Tuning a minibinder against a dehydrogenase-like domain

A methionine, exposed at the end of a helix beside the open edge of a β-sheet, marked the binding site on the target, a 3-hydroxyisobutyrate dehydrogenase-like NAD-binding domain-containing protein. Facing it was a 76-residue minibinder.

Target sequence: MAGGLADDLERVRPTLSRMGATLIHTGAVGSAHAMKALNNYVYAAGLLAASEAMLIAQGMDLDPAIFTQVLNASSGRNVATETKLAQFIVPRTFNGGFALALMAKDLRTADNLQQLSGVPAPQLSLCTGLWQRALQALPAAADNTEIYRYLETRHDVG

Starting binder: GIPLDLEMILFARIKKKDEDGKEEYSQDYEVEVDDEDEAEDAVDNLKDKQEEFVAKYGDDDDDDDIEVKFTVLVSV

Folding the sequences together gives this model.
Amino acid sequence: MAGGLADDLERVRPTLSRMGATLIHTGAVGSAHAMKALNNYVYAAGLLAASEAMLIAQGMDLDPAIFTQVLNASSGRNVATETKLAQFIVPRTFNGGFALALMAKDLRTADNLQQLSGVPAPQLSLCTGLWQRALQALPAAADNTEIYRYLETRHDVG
Amino acid sequence: GIPLDLEMILFARIKKKDEDGKEEYSQDYEVEVDDEDEAEDAVDNLKDKQEEFVAKYGDDDDDDDIEVKFTVLVSV
Repeated sequence: MAGGLADDLERVRPTLSRMGATLIHTGAVGSAHAMKALNNYVYAAGLLAASEAMLIAQGMDLDPAIFTQVLNASSGRNVATETKLAQFIVPRTFNGGFALALMAKDLRTADNLQQLSGVPAPQLSLCTGLWQRALQALPAAADNTEIYRYLETRHDVG
Repeated sequence: GIPLDLEMILFARIKKKDEDGKEEYSQDYEVEVDDEDEAEDAVDNLKDKQEEFVAKYGDDDDDDDIEVKFTVLVSV
């Protein structure tokens, strides 16, 4: 009778070895999905920050390509500044390959972890709400980098 | 195959470095898998994505500056 994590790991080890993967055991049931959701929150928040900074930079007549170089050479760098600004946002192609709807779903998962953990995360709450509003305002097939377009339209409240 | 008793999430980052060794282009992928067959399918699909990346960003048939990193999260 095979059972438990060790047996299942040995069943998949040949596949993981073939691809040269780094394996991280995250813990009990649900922990991998929790860490994935929290990871995607960190990415999504980083993309929001980079997008807002770029919009402000453009409003100051700063060159977007140069600003991207500054971010990536400095402590402001993150996955979004390294992989999304120059490839998909500055050239305005917005085809990064991960759906905005999927990002919004992951953010809701991460947001629910506040209740499950008892740990309030105000920035996560704001991020989740903003991405949900973007999901409602953009076409259903929108790419996650189109959060930039959502922010660019400046939704008035009054 | 037989369903796994664990959760498995595959991450892949495919990247290209410039002449100075700095990252120039990259793409991130993630996929959740529930069994061995899905894991094999995910690996094959990620290899296809790597080929697409090489076709788009590969120059002068020199692929040494393109690398793939795979990370797998596993929980029980």

That methionine, target Met19, lay against binder Leu10, Val43 and Phe70. The binder's third strand paired with the target's backbone from Thr22 onward, its first two strands covered target His33 and Lys36, and its helix presented acidic side chains to target Arg11 and Arg18.

All structures and binding changes here were predicted by computer, and none was measured. Each candidate carried two binder mutations and was compared with the parent sequence, the best design up to that point, which was replaced only when a candidate outperformed it.

The first candidate, Leu6Ala + Ser75Gly, was expected to leave binding about the same. In the binder's opening loop, alanine lost leucine's contact with target Leu5 but stayed against target Asp8, hydrogen bonding to it through the backbone. Near the binder's other end, glycine gave up serine's packing against target Ala32. Neither original side chain seemed essential.

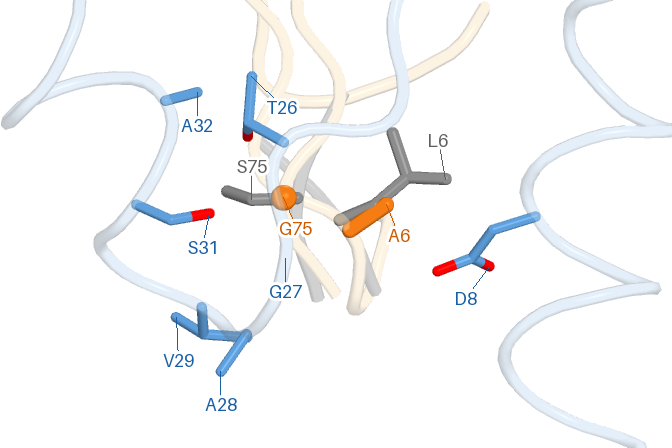
Ser75Gly and Leu6Ala near target Ala32 and Asp8, with old side chains in gray, new ones in orange and target residues in blue. Here and below, any dashes link polar atoms that lie close in one sampled model; some don't hold up in repeat predictions, and the text doesn't count them.

Ile9Thr + Val72Ile was expected to hurt. Ile9, on the binder's first strand, had rested on target Ala32, His33 and Lys36, while Val72 on the third strand touched target Leu16. The candidate could not be placed reliably on the target, so its new contacts were unknown. Either added polarity at position 9 or added bulk at position 72 could have been responsible.

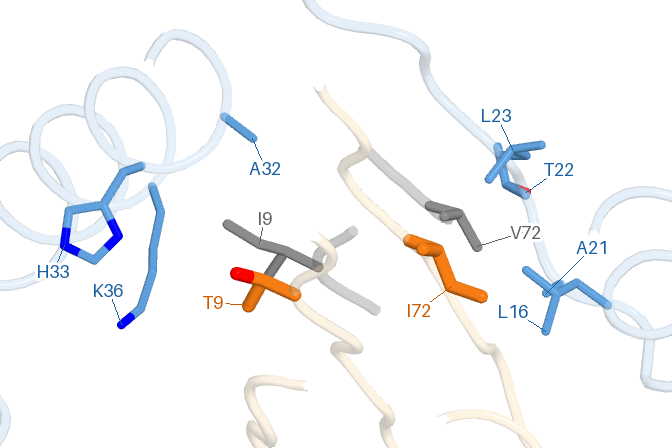
Val72Ile and Ile9Thr with target Leu16, Leu23, His33 and Lys36.

For Glu40Gln + Lys47Phe, both in the binder's helix, no real change was predicted. Glutamine still touched target Thr15 but lost glutamate's hydrogen bond to it and the salt bridge to target Arg18. Phenylalanine settled against target Arg18 and Met19, where lysine had made little contact. The new packing may have offset the polar losses.

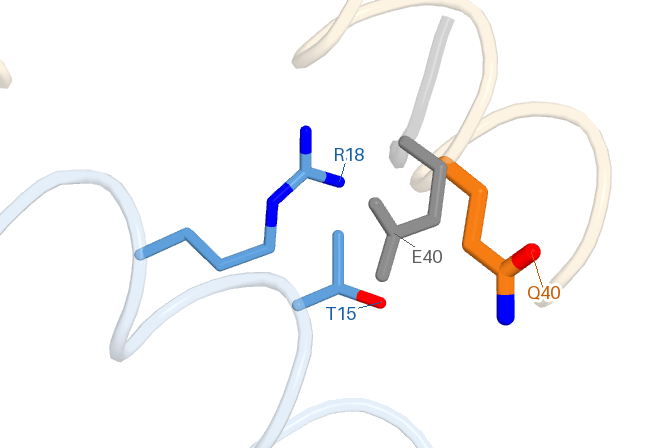
Glu40Gln beside target Thr15 and Arg18.

Glu30Gln + Val76Asn was expected to help greatly, and it became the parent sequence. On the binder's second strand, Glu30 had formed a salt bridge with target Lys36 but also sat near the negative charge of target Asp106. Neutral glutamine shed both the attraction and the repulsion while keeping a hydrogen bond to target Asn40. At the binder's last position, asparagine retained valine's contact with target Leu5 and its backbone bonds to target Gly27 and Val29, and added a hydrogen bond to target His25. Either amide, or both, could explain the gain.

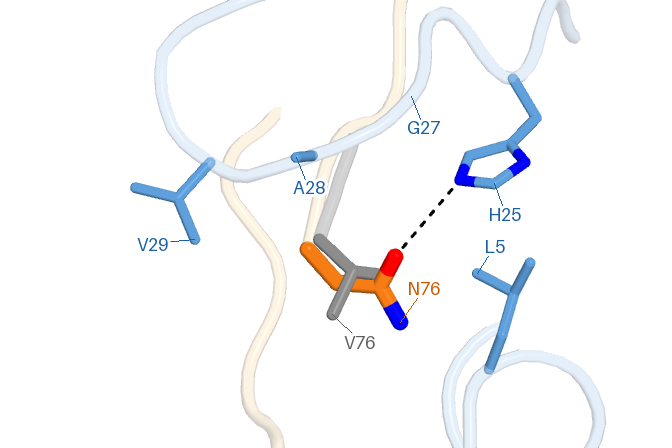
Val76Asn among target Leu5, His25, Gly27 and Val29.

Next came Glu23Asp + Leu73Tyr, which was expected to hurt badly. Binder Glu23 had only grazed the target from a loop, whereas aspartate lay near the like charge of target Glu82. Tyrosine covered target Ile24 and Thr26 as leucine had. Elsewhere, binder Ser26 lost its hydrogen bond to target Gln87 and binder Asp28 its salt bridge to target Lys84, so repulsion may have unsettled that edge of the interface.

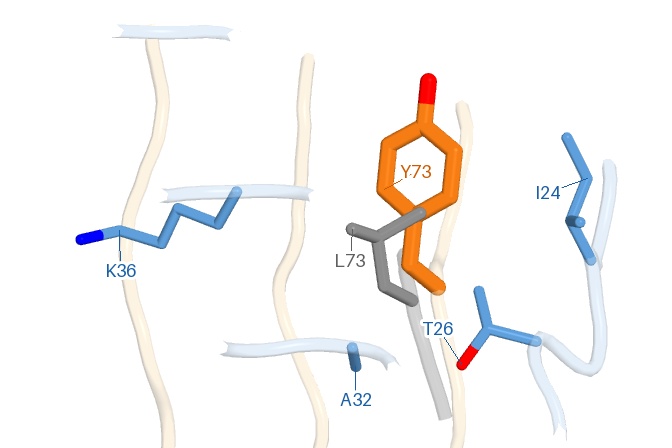
Leu73Tyr with target Ile24, Thr26, Ala32 and Lys36.

A large loss was predicted for Ile9Gly + Ser75Thr. No dependable model of the complex emerged. Glycine removed the side chain that had covered target Ala32, His33 and Lys36, and it generally supports strands poorly. Threonine added a branch where serine had skimmed the target loop around Gly27, possibly crowding it.

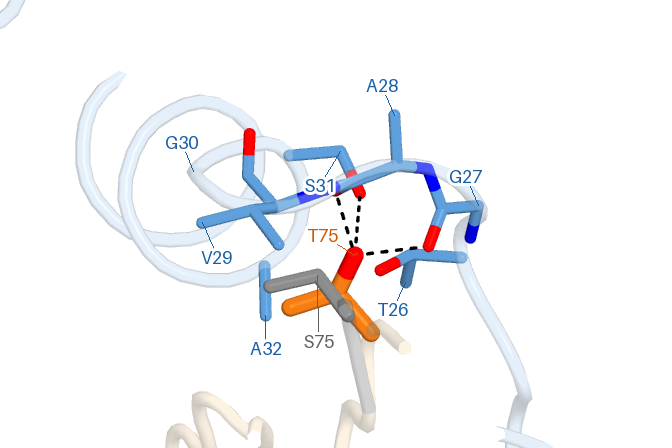
Ser75Thr along the target stretch from Thr26 to Ala32.

Ile2Met + Asn76Thr was expected to hurt. Methionine preserved the backbone hydrogen bond to target Arg11. Threonine still touched target Leu5 and bonded to target His25 and Gly27, but the backbone link to target Val29 disappeared. A β-branched residue may have suited the binder's tip less well than asparagine, although the original valine had managed that link.

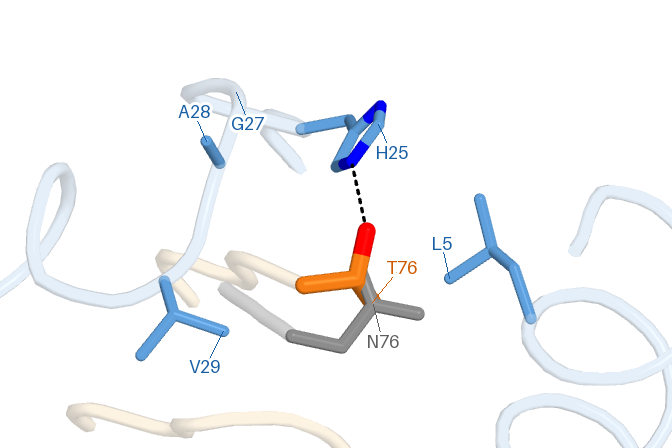
Asn76Thr with target Leu5, His25, Gly27 and Val29.

Glu7Asp + Ile9Val was expected to make little difference. The shorter aspartate still touched target His33 but no longer reached target Val29 or the backbone of target Gly30. Valine met the same target residues as isoleucine. Set beside the threonine and glycine candidates, this suggested that binder position 9 could shrink a little if it stayed hydrophobic.

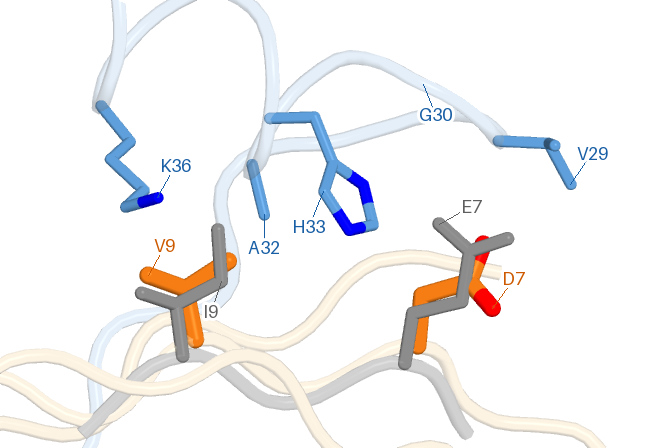
Ile9Val and Glu7Asp facing target Gly30, Ala32, His33 and Lys36.

Ile2Met + Leu73Pro was expected to hurt severely, and its position on the target was uncertain. Binder Leu73 had lain across target Ile24 and Thr26 in the middle of the paired strand. Proline lacks a backbone amide hydrogen and tends to distort strands, making it the likelier culprit, though it was not tested alone.

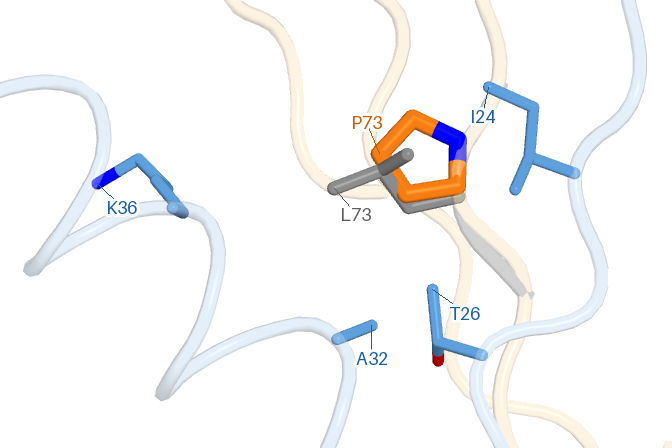
Leu73Pro opposite target Ile24 and Thr26.

With Lys47Asn + Ser75His, predicted binding fell steeply. In this parent sequence, binder Lys47 leaned on target Met19, which the shorter asparagine might not reach. Histidine put a ring beside the target loop, where serine and glycine had been tolerated. Crowding was plausible, but there was no trustworthy structure in which to check it.

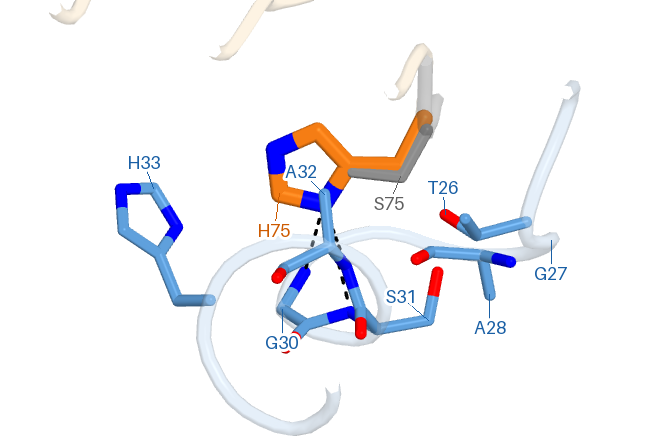
Ser75His near target Thr26, Gly27, Ala32 and His33.

Glu23Val + Asp28Glu was expected to help, and both mutations were carried forward. Valine, like the glutamate before it, hardly met the target, but it removed a negative charge from the neighborhood of target Glu82. Binder Glu28 kept the salt bridge to target Lys84 with a longer side chain, and nearby binder Ser26 gained contact with target Thr83. Less repulsion or an easier reach may have contributed.

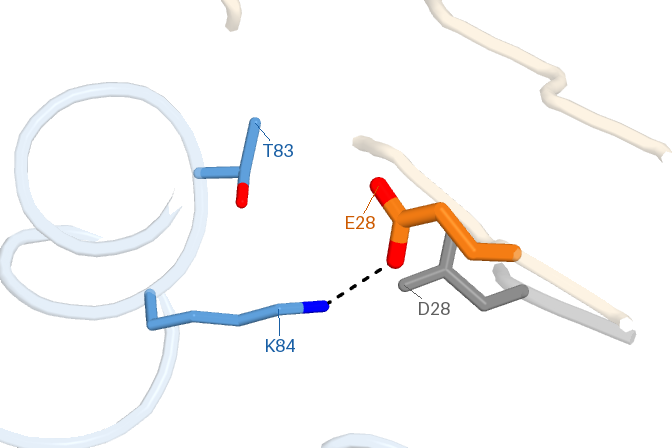
Asp28Glu beside target Thr83 and Lys84.

The pairing Asp5Gly + Glu28Lys was expected to hurt. Glycine removed a negative charge near target Asp8 and kept the backbone hydrogen bond to it, which looked harmless. Lysine, however, abolished the salt bridge to target Lys84, so the charge reversal was the more probable cause.

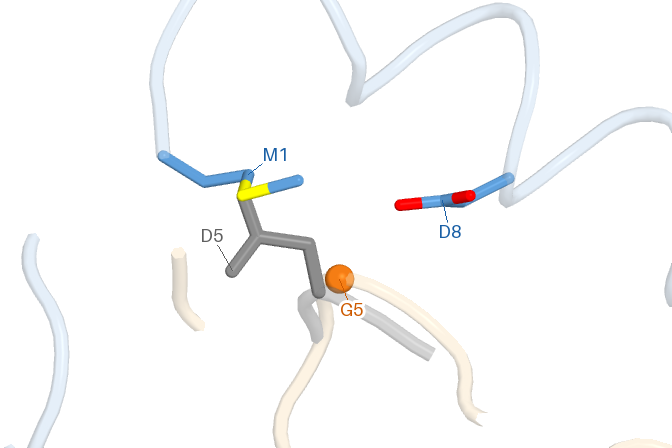
Asp5Gly with target Met1 and Asp8.

Asp5Asn + Leu6Gly was expected to help, giving a new parent sequence. Asparagine also removed the like charge near target Asp8, but added a side-chain hydrogen bond to it and nestled against both it and target Gly4. Glycine traded leucine's packing on target Asp8 and Leu9 for a backbone bond to that aspartate. Binder Glu7 gained hydrogen bonds to the backbone of target Ser31 and Ala32, perhaps because the loop could bend more freely. Free amide groups at the start of a helix, as here, are natural partners for a carboxylate.

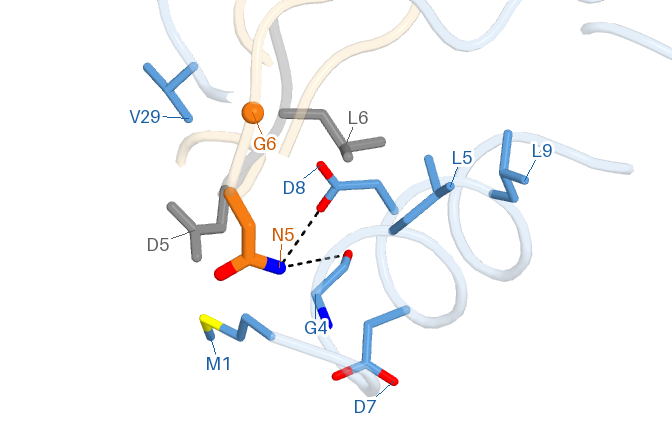
Asp5Asn and Leu6Gly against target Gly4, Leu5, Asp8 and Leu9.

Glu7Asp + Ser26Pro was expected to hurt a great deal. Aspartate lost glutamate's hydrogen bonds to the target from Gly30 through His33, while proline, in the second strand, lost serine's contacts with target Thr83 and Gln87. The whole binder shifted. Glu7Asp had been tolerated earlier, which pointed toward proline, but glutamate had more bonds to lose in this parent sequence.

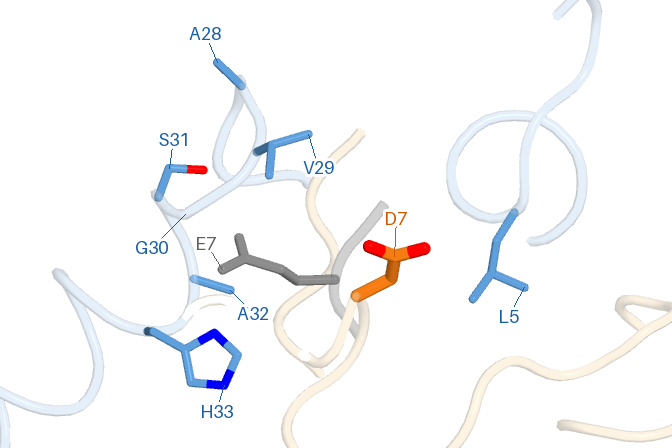
Glu7Asp near target Leu5, Gly30, Ser31, Ala32 and His33.

Val54Ile + Val72Ala was expected neither to help nor to hurt. Binder position 54, in the helix, had no lasting contact with the target in either form. Alanine lost valine's packing against target Leu16 and Leu23 but kept the backbone bonds to target Thr22 and Ile24. Meanwhile, binder Glu40 regained its bonds to target Thr15 and Arg18, possibly compensating.

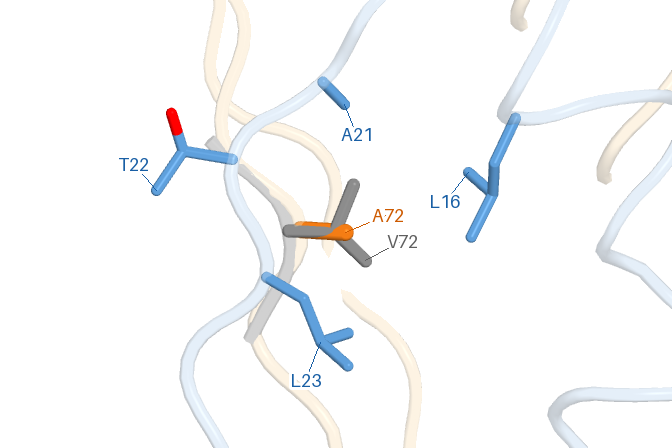
Val72Ala facing target Leu16, Ala21, Thr22 and Leu23.

Predicted binding also held steady with Asp60Asn + Val72Ala. The binder's loop residue 60 made no consistent contact before or after, and alanine again preserved the strand pairing without valine's packing. The repeat suggested that the backbone mattered more than the side chain's contacts at position 72.

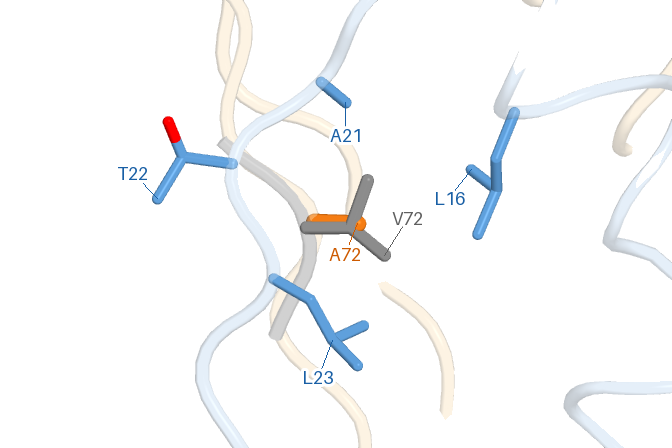
Val72Ala alongside target Leu16 and the Ala21 to Leu23 segment.

Glu24Leu + Gln30Tyr was expected to hurt substantially. Binder position 24 only brushed target Gln87 either way. Tyrosine exchanged glutamine's hydrogen bond to target Asn40 for bonds to target Lys36 and Asp106 and contact with target Phe98. Those additions did not explain the decline. The ring may have displaced its neighbors, since binder Glu32 lost packing on target Lys36 and binder Ser26 lost a backbone bond to target Gln87.

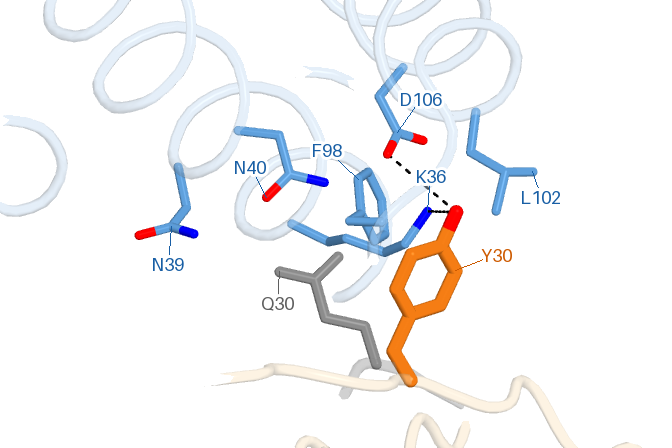
Gln30Tyr among target Lys36, Asn40, Phe98 and Asp106.

Glu32Arg + Asp44Asn was expected to hurt sharply. On the second strand, arginine kept glutamate's contacts with target His33 but lost the packing and salt bridge with target Lys36. In the helix, asparagine reduced the salt bridge with target Arg18 to a hydrogen bond. Both mutations took an acidic partner from a basic target residue, a likely reason for the drop.

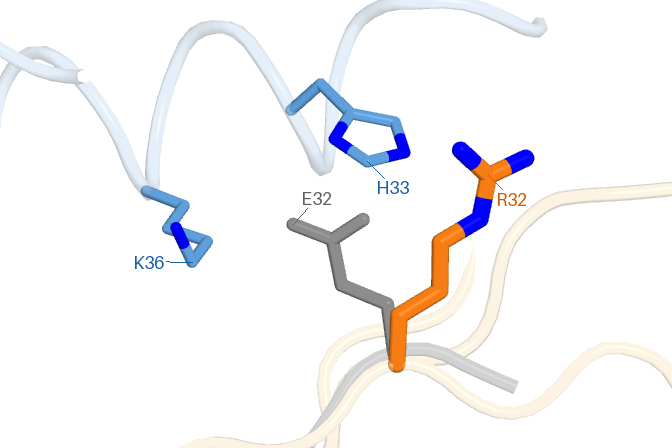
Glu32Arg beside target His33 and Lys36.

The best design overall combined Asp5Asn + Leu6Gly + Glu23Val + Asp28Glu + Glu30Gln + Val76Asn. It was predicted to bind far better than the starting binder, and its interface was modelled with confidence.

Final binder: GIPLNGEMILFARIKKKDEDGKVEYSQEYQVEVDDEDEAEDAVDNLKDKQEEFVAKYGDDDDDDDIEVKFTVLVSN

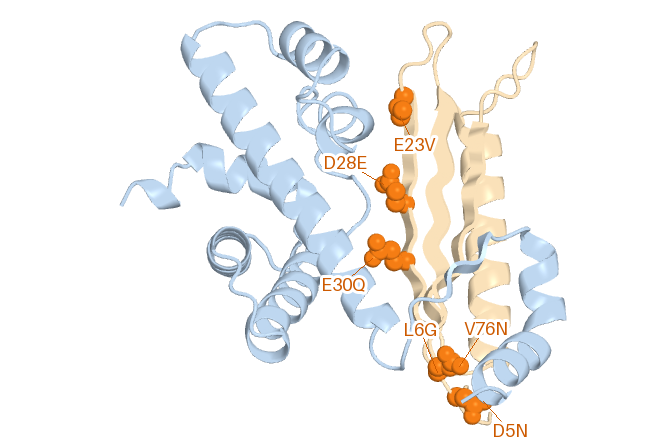
The final complex, with the target in pale blue, the binder in pale orange and side chains that differ from the start as orange spheres.

Against this target, the predictions favored a binder whose residues 70 to 74 paired with target Thr22 to Thr26, with leucine at 73 and hydrophobic residues at 10, 43, 46 and 70 around target Met19. They favored isoleucine or valine at binder position 9, a small residue at 75, and a flexible glycine at 6 next to the glutamate at 7 that capped a target helix. Acids at binder positions 28, 32 and 44 suited target Lys84, Lys36 and Arg18. Neutral amides suited binder positions 5 and 30, near target aspartates, and 76, beside target His25, while position 23 fared best uncharged.

Because the mutations came in pairs, each of these preferences remained an inference. On that footing, the predictions argued against proline in the contacting strands, glycine or threonine at binder position 9, bulky rings at 30, 73 or 75, and charge reversals opposite the target's lysines.